# Sequential redesign of a minibinder against a DUF38 domain-containing protein

The target was a DUF38 domain-containing protein from *Caenorhabditis bovis*.

Target sequence: MCFRVIHIFECSTVFNQVNDHLDTVLGFTDILREVYSYEELRIPIEMLETAEEFLDSCLDETNRYIFFMKLLNAERLVYGVEKIYHDTYEIEEPVFI

Starting binder: MSEKEAAEELKDYTDKLVEAFEEGDDDKVKEAFEELLEAGSDLGLSREEIKNIVLRRMIESSGMITDPEILDRLYDAPKDMIDLFFDVLEEELQ

A model of the two together, with the target as the first chain:
């Protein structure tokens, strides 16, 4: 992510990008769930649920500092799950566009 | 000094910064952040260590995560994105 584009207007764009990223990784979870049980995937699934909670709490957040921090925590969780999927379950890391 | 001990030494500074964030007051955020960076530097902490203390405090103050295993995963998640947040914050407050 280019740090020069993070601004109040760019926070809503980043919100959409993080939601798109989450949806992509949820798709990897769907693929993995065809082979692995919920218990095997519990931690990454709960990490993604927590990221979703951060993103949901952004919807009525008017404080730009808190809004941005919630987005950052959500993205870190989603990226953490991608790393787990890559390192443990051999999913290729997506190219972040 | 452990990160926990450093967080305890800087608690008043991080509390001031979190309060300024919650108020959304740009001038207070700038002042509190600069004071925190100076205090952490006086303790011999790297800039990365100081930023991790702030991140930990922000996560704790949110109250959104209660599962300690998920908290551990978030604390251990790649931290280069934390630098992005703080670099942007510093640019916006210039």

Every structure and every binding effect described here was computed; none was measured in an experiment.

## 1. M81V and E92N

Two mutations in helix 5 of the binder, M81V and E92N, were made together. The variant was thought to leave the binder just as able to bind the target as the starting design, which remained the current lead. Met81 had lain against Leu72 and Glu75 of the target, and the shorter Val81 kept only Leu72. Asn92 gained a hydrogen bond to target Arg64, which Glu92 had merely grazed. Elsewhere, the backbone hydrogen bond from binder Ala77 to target Arg76 disappeared. The small gain and small losses may have offset one another.

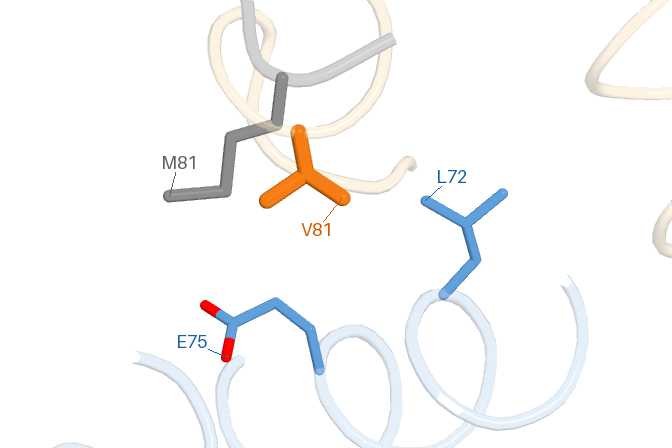
Close-up of M81V beside target residues Leu72 and Glu75, with the old side chain in gray, the new one in orange and the target's residues in blue. The close-ups each come from a single predicted structure, whose polar contacts are dashed; only those that persist from model to model count as bonds in the text.

## 2. M64K and M81R

M64K, in the loop before helix 4, was combined with M81R in helix 5. This variant was predicted to bind more strongly and became the current lead. Met64 had packed against target Glu53 and Phe54. Lys64 still covered Phe54, reached Thr50 and formed a salt bridge with Glu53. Arg81 gave up the contact with Leu72 but made a salt bridge with target Glu75 and a hydrogen bond to Gln17. Placing positive side chains beside acidic target residues offers a plausible reason for the gain, although the two mutations were not separated.

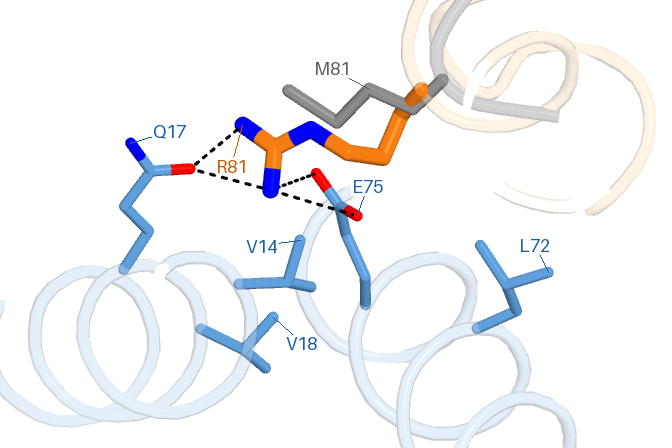
Close-up of M81R with target residues Val14, Gln17, Val18, Leu72 and Glu75.

## 3. F21V and V88F

F21V in helix 1 was paired with V88F in helix 5. According to the prediction, the variant bound the target worse than the current lead, and it was not carried forward. Phe21 had packed against target Tyr65 and Met69; Val21 kept Tyr65 but lost Met69. The backbone hydrogen bond from position 21 to target Asn63 survived, as a side-chain change would allow. Phe88 meanwhile spread from Phe68 onto Arg64 and Tyr65. The smaller side chain at position 21 may have cost more than the larger one at 88 returned, but the pair does not prove it.

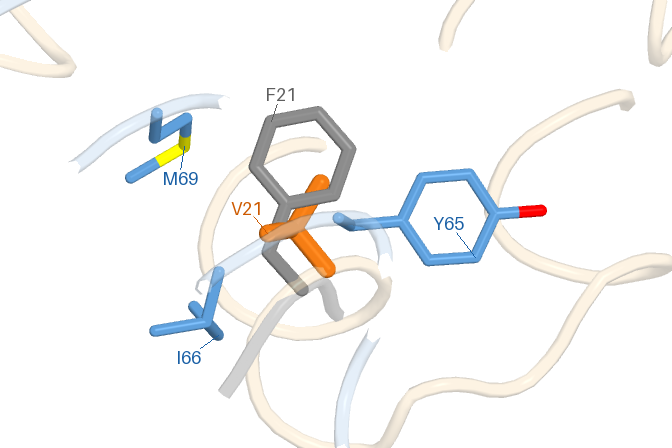
Close-up of F21V with target residues Tyr65, Ile66 and Met69.

## 4. F85L and L89F

The mutations F85L and L89F exchanged the residue types at two positions in helix 5. Benchmarked against the current lead, the variant was predicted to rank higher for binding, and it became the new lead. Leu85 kept its packing on target Leu72 and touched Val14 instead of Phe68. Phe89 took up Phe68 while still covering Tyr65. There were losses too: binder Glu92 no longer formed a salt bridge with Arg64. Because contacts were largely traded rather than added, they do not clearly explain the improvement.

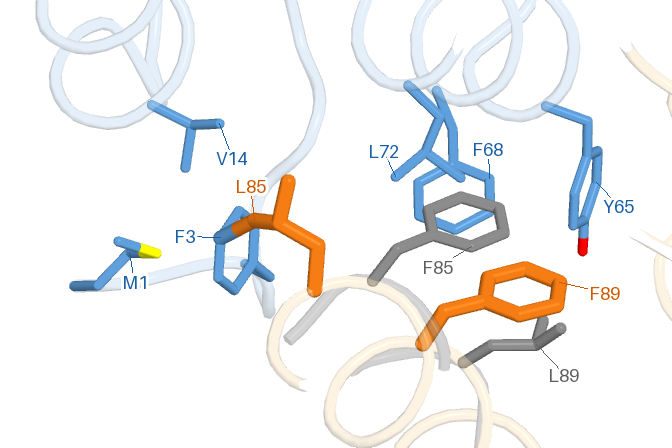
Close-up of F85L and L89F with target residues Met1, Phe3, Val14, Tyr65, Phe68 and Leu72.

## 5. V29I, K64F and L85F

This variant joined V29I in helix 2, K64F in the loop before helix 4 and L85F in helix 5. The binder was likely much looser than the current lead, which was retained. Ile29 lay against target Tyr65 just as Val29 had. Phe64 packed on Glu53 and Phe54 but could not keep the lysine's salt bridge with Glu53, while Phe85 covered Tyr65, Phe68 and Met69. The binder also shifted on the target, and Glu22 and Asp26 lost their hydrogen bonds to Asn63 and Tyr65. Those losses may account for part of the drop; which mutation caused them remains open.

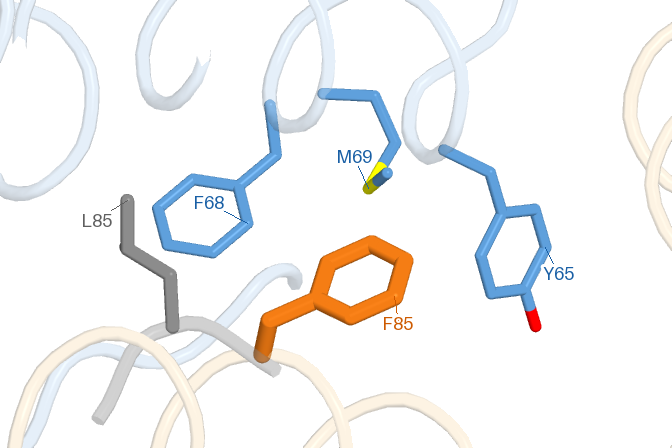
Close-up of L85F with target residues Tyr65, Phe68 and Met69.

## 6. E22I, D26L and R73F

E22I in helix 1, D26L in helix 2 and R73F in helix 4 were introduced together. The variant was thought to leave the binder far less able to bind the target, and the current lead stood. Previously, the backbone of Glu22 had bonded to target Asn63, Asp26 had paired with Arg64 and hydrogen-bonded to Tyr65, and Arg73 had packed against Ile84. No trustworthy placement was predicted for the variant, so its new contacts cannot be read. Replacing acidic Asp26 with leucine removed a charge partner for Arg64, which may have contributed.

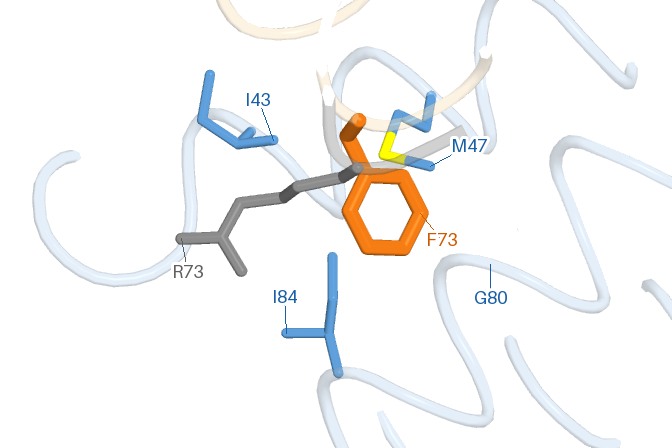
Close-up of R73F with target residues Ile43, Met47, Gly80 and Ile84.

## 7. E35D and L85F

E35D in helix 2 accompanied L85F in helix 5. The variant was predicted to bind less strongly, so the current lead was kept. Position 35 had no steady contact with the target before or after the change. Phe85 retained the leucine's packing on target Val14 and Leu72 and even added Phe68. The contacts therefore do not explain the loss. A poorer fit of the bulky ring is possible, but nothing in the model shows it directly.

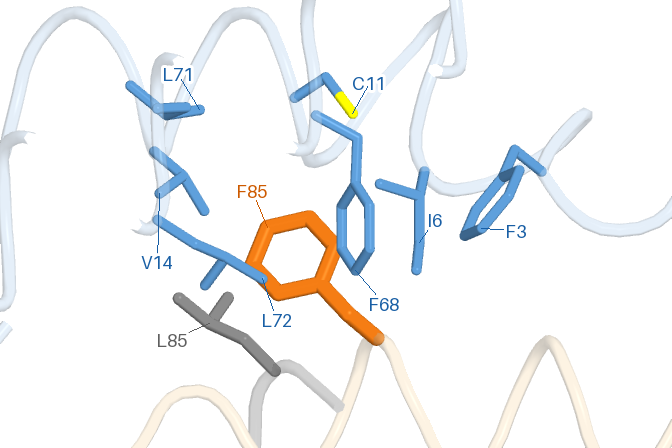
Close-up of L85F with target residues Phe3, Ile6, Cys11, Val14, Phe68, Leu71 and Leu72.

## 8. S61D and K64E

S61D, near the end of helix 3, was combined with K64E in the following loop. According to the prediction, this variant bound the target worse than the current lead and was set aside. Ser61 had only grazed target Met69, and Asp61 made no steady contact. At position 64, the salt bridge with target Glu53 gave way to two negative charges close together, although packing on Phe54 remained. Repulsion there is a likely contributor. Backbone hydrogen bonds from binder Leu55 and Met58 to the target were also lost.

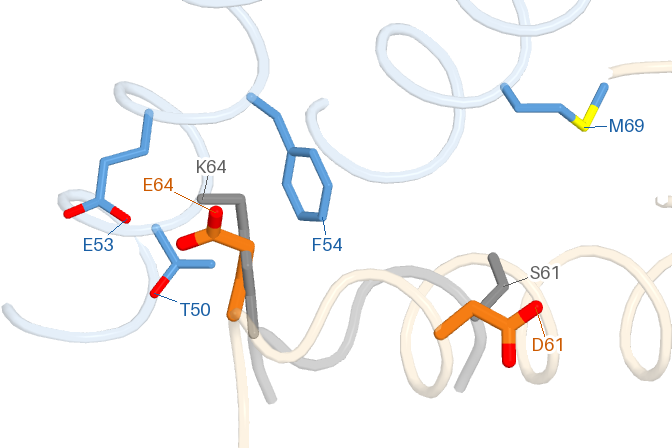
Close-up of K64E and S61D with target residues Thr50, Glu53, Phe54 and Met69.

## 9. R56T, M58F and I82V

R56T and M58F in helix 3 were made alongside I82V in helix 5. Benchmarked against the current lead, the variant was predicted to rank higher for binding and took its place. Arg56 had scarcely met target Arg76, whereas Thr56 formed a hydrogen bond to it. Phe58 kept Met69 and exchanged Phe68 and Leu72 for Ile66 and Lys70, losing a backbone hydrogen bond to Asn73. Val82 preserved the isoleucine's contacts with Glu75 and Arg76. Replacing a positive residue near Arg76 with a neutral, polar one may have helped, but the three effects were not isolated.

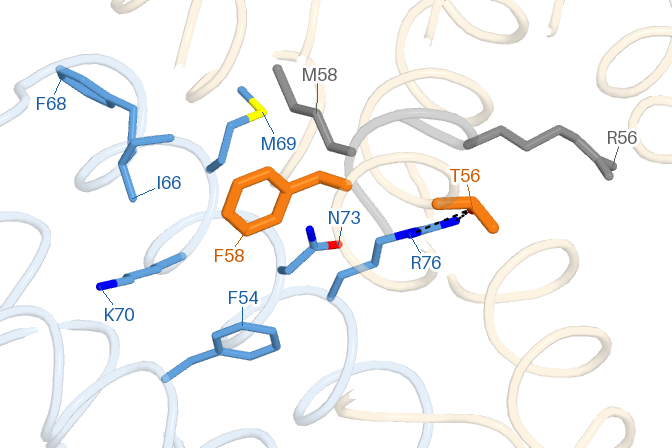
Close-up of M58F and R56T with target residues Phe54, Ile66, Phe68, Met69, Lys70, Asn73 and Arg76.

## 10. K64Y, R73A and D76V

This variant carried K64Y in the loop before helix 4, with R73A and D76V in helix 4. It was likely a looser binder than the current lead, which did not change. Tyr64 packed against target Thr50 and Phe54 but lost the salt bridge with Glu53. Ala73 touched Met47 instead of Ile84, and Val76 lay against Lys83, which Asp76 had only grazed. The hydrogen bond from binder Asn52 to Arg76 also vanished. Loss of charged side chains near oppositely charged target residues may have weakened the binder, though no one change can be blamed.

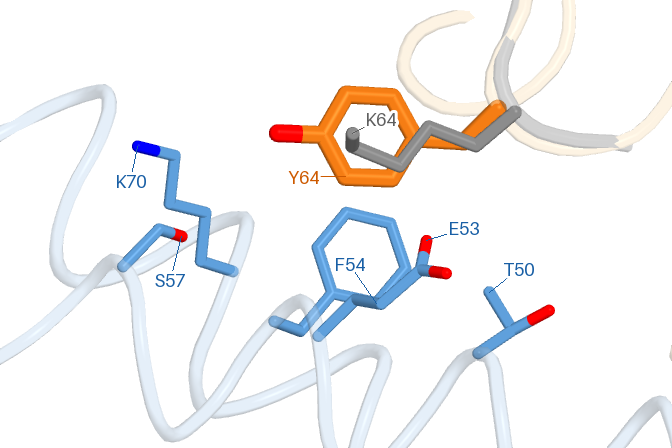
Close-up of K64Y with target residues Thr50, Glu53, Phe54, Ser57 and Lys70.

## 11. I59V, D67Y and E91M

I59V in helix 3, D67Y in the loop before helix 4 and E91M in helix 5 were tested together. The variant was thought to leave the binder better able to bind the target, and it became the current lead. Val59 kept the isoleucine's contacts with target Phe54 and Asn73, and Met91 made only a marginal contact with Met1. Asp67 had formed a salt bridge with Arg42 but sat close to the like-charged Glu46. Tyr67 hydrogen-bonded to Arg42 and packed across Arg42, Ile43 and Glu46. Relief of that repulsion, with broader aromatic packing, is a reasonable but unisolated explanation.

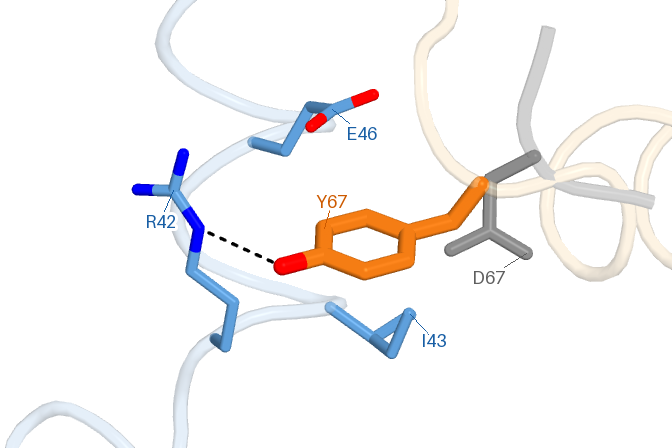
Close-up of D67Y with target residues Arg42, Ile43 and Glu46.

## 12. N52T and L85G

N52T in helix 3 was joined to L85G in helix 5. The variant was predicted to bind about as strongly as the current lead, which was retained. Asn52 had hydrogen-bonded to target Arg76, while Thr52 hardly met it. Leu85 had packed on Leu72, and Gly85, having no side chain to offer, left little of that contact. The result suggests that neither interaction was indispensable in this setting, unless two opposing effects cancelled.

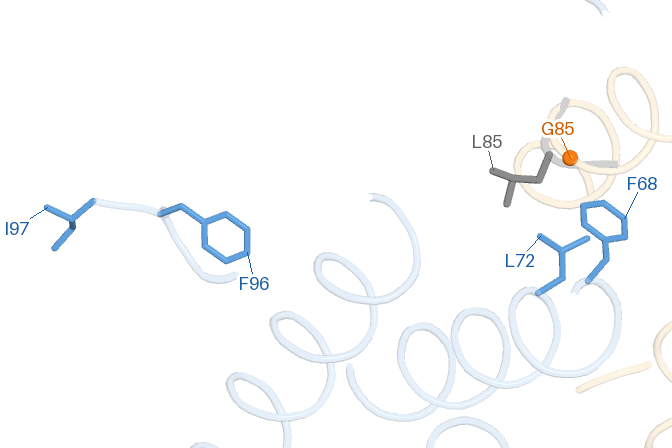
Close-up of L85G with target residues Phe68, Leu72, Phe96 and Ile97.

## 13. L55Q and Y67W

L55Q in helix 3 was combined with Y67W in the loop before helix 4. According to the prediction, the variant bound the target far worse than the current lead and was dropped. Leu55 had packed against target Met69, Leu72, Asn73 and Arg76, with a backbone hydrogen bond to Asn73; Gln55 retained only Leu72. Trp67 kept Ile43 but lost the tyrosine's hydrogen bond to Arg42 and its packing on Arg42 and Glu46. A polar side chain in a largely greasy contact may have been costly at position 55, but the tryptophan could share responsibility.

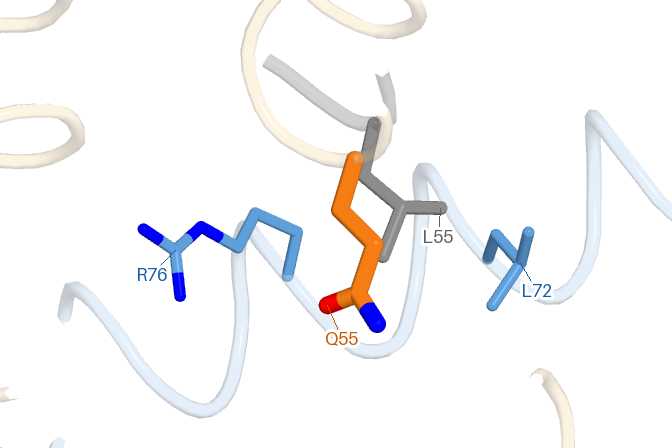
Close-up of L55Q with target residues Leu72 and Arg76.

## 14. L55I and I70A

L55I in helix 3 was made with I70A in helix 4. Benchmarked against the current lead, this variant was predicted to rank far lower for binding, leaving the lead unchanged. Ile55 held on to target Leu72 and Arg76 but lost Met69, Asn73 and the backbone hydrogen bond. Ala70 still touched Met47 but no longer reached Glu46. The binder also shifted, and the backbone bond from Glu22 to target Asn63 was lost. Reduced packing from the smaller Ala70 may have contributed, alongside the altered fit at position 55.

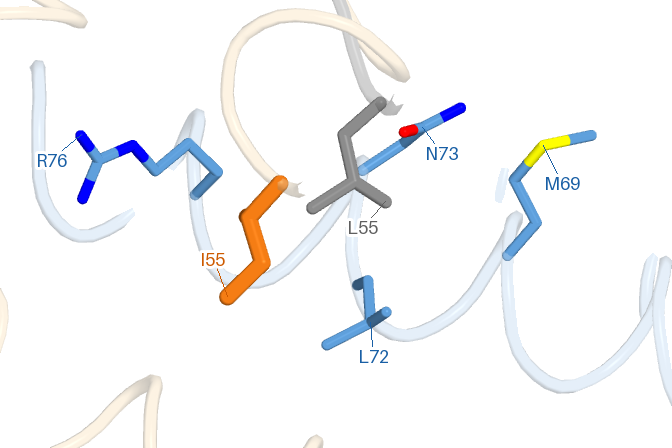
Close-up of L55I with target residues Met69, Leu72, Asn73 and Arg76.

## 15. I50V and F89L

I50V in helix 3 was paired with F89L in helix 5, the latter restoring the residue of the starting design. The binder was likely tighter than the current lead and replaced it. Position 50 had no steady target contact in either version. Phe89 had packed on target Phe68 alone, whereas Leu89 covered both Tyr65 and Phe68, and neighbouring Leu85 also gained contact with Phe68. The smaller side chain may have let both leucines share this aromatic patch, although a contribution from I50V was not excluded.

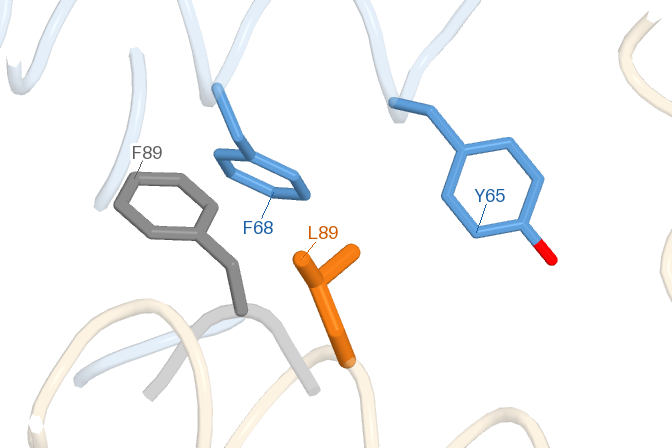
Close-up of F89L with target residues Tyr65 and Phe68.

## 16. K64L, T66S and L85F

K64L and T66S, both in the loop before helix 4, were combined with L85F in helix 5. The variant was thought to leave the binder just as able to bind the target, and the current lead was kept. Leu64 lost the salt bridge with target Glu53 but still packed on Thr50, Glu53 and Phe54. Ser66 preserved both hydrogen bonds to Glu46, one of them from the backbone. Phe85 kept Phe68 but lost Leu72, and Leu89 lost Phe68. Retained packing in the loop may have compensated for the missing charge pair.

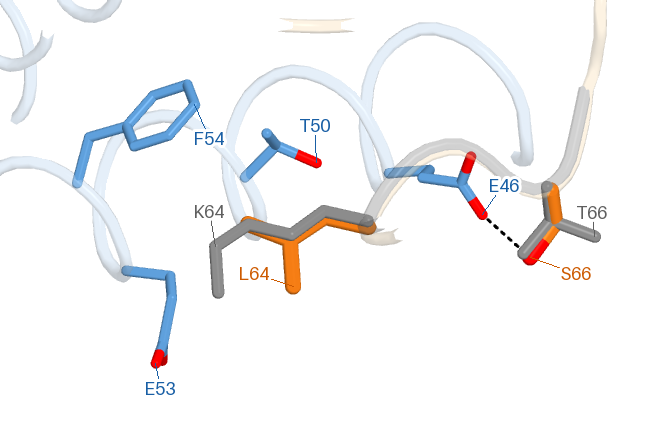
Close-up of K64L and T66S with target residues Glu46, Thr50, Glu53 and Phe54.

## 17. G24N and T66N

G24N, in the loop between helices 1 and 2, was introduced with T66N in the loop before helix 4. The variant was predicted to bind less strongly than the current lead and was not adopted. Asn24 packed against target Asn63, which Gly24 had only brushed. Thr66 had made two hydrogen bonds to Glu46, but Asn66 had no steady contact. Backbone hydrogen bonds from Glu22 to Asn63 and from Tyr67 to Glu46 were lost as well. The missing polar contacts around Glu46 offer a likely, though not isolated, reason.

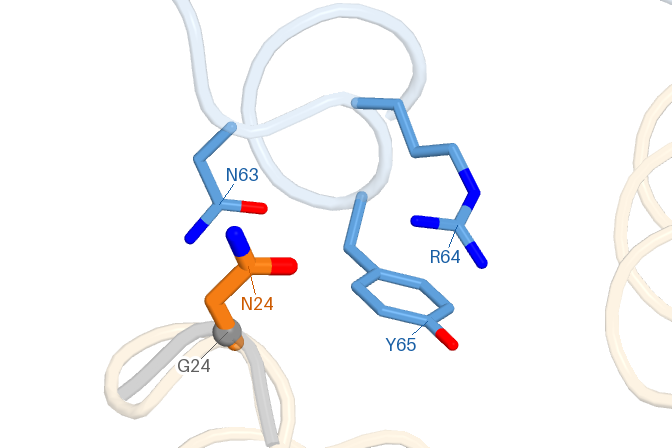
Close-up of G24N with target residues Asn63, Arg64 and Tyr65.

## The overall best design

The best design was the variant carrying I50V and F89L, built on the earlier accepted mutations. It differed from the starting binder by M64K, M81R, F85L, R56T, M58F, I82V, I59V, D67Y, E91M and I50V, and was predicted to bind far better.

Final binder: MSEKEAAEELKDYTDKLVEAFEEGDDDKVKEAFEELLEAGSDLGLSREEVKNIVLTRFVESSGKITYPEILDRLYDAPKDRVDLLFDVLEMELQ

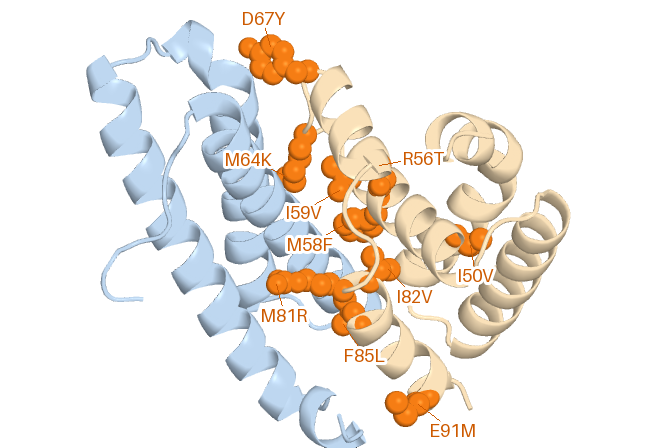
The whole final complex, with the target in pale blue, the binder in pale orange and the side chains that differ from the start shown as orange spheres.

## What this target wants from a binder

The predictions favoured a greasy centre ringed by matched charges. Leu55 lay at that centre, against target Met69 and Leu72; glutamine and isoleucine there both appeared in much weaker variants, each with a second mutation. Phe21, Phe58, Ile70 and Leu89 supplied further nonpolar packing, and trimming positions 21 and 70 coincided with losses. Position 85 depended on context: leucine served well, but phenylalanine and glycine were each tolerated in some combination.

At the rim, an acid at position 26 suited target Arg64, and Arg81 suited Glu75. Position 64 accepted lysine or leucine, so its salt bridge was not essential, but glutamate beside Glu53 looked unfavourable. Tyrosine at 67 was favoured over aspartate near Glu46, while tryptophan remained unresolved. Threonine or serine at 66 preserved the hydrogen bonds to Glu46; asparagine did not.

The predictions therefore advised against like charges facing Glu46 or Glu53, polar replacements at position 55 and the loss of nonpolar bulk at the centre. Since most mutations were tested in combination, these remain preferences to be examined one at a time.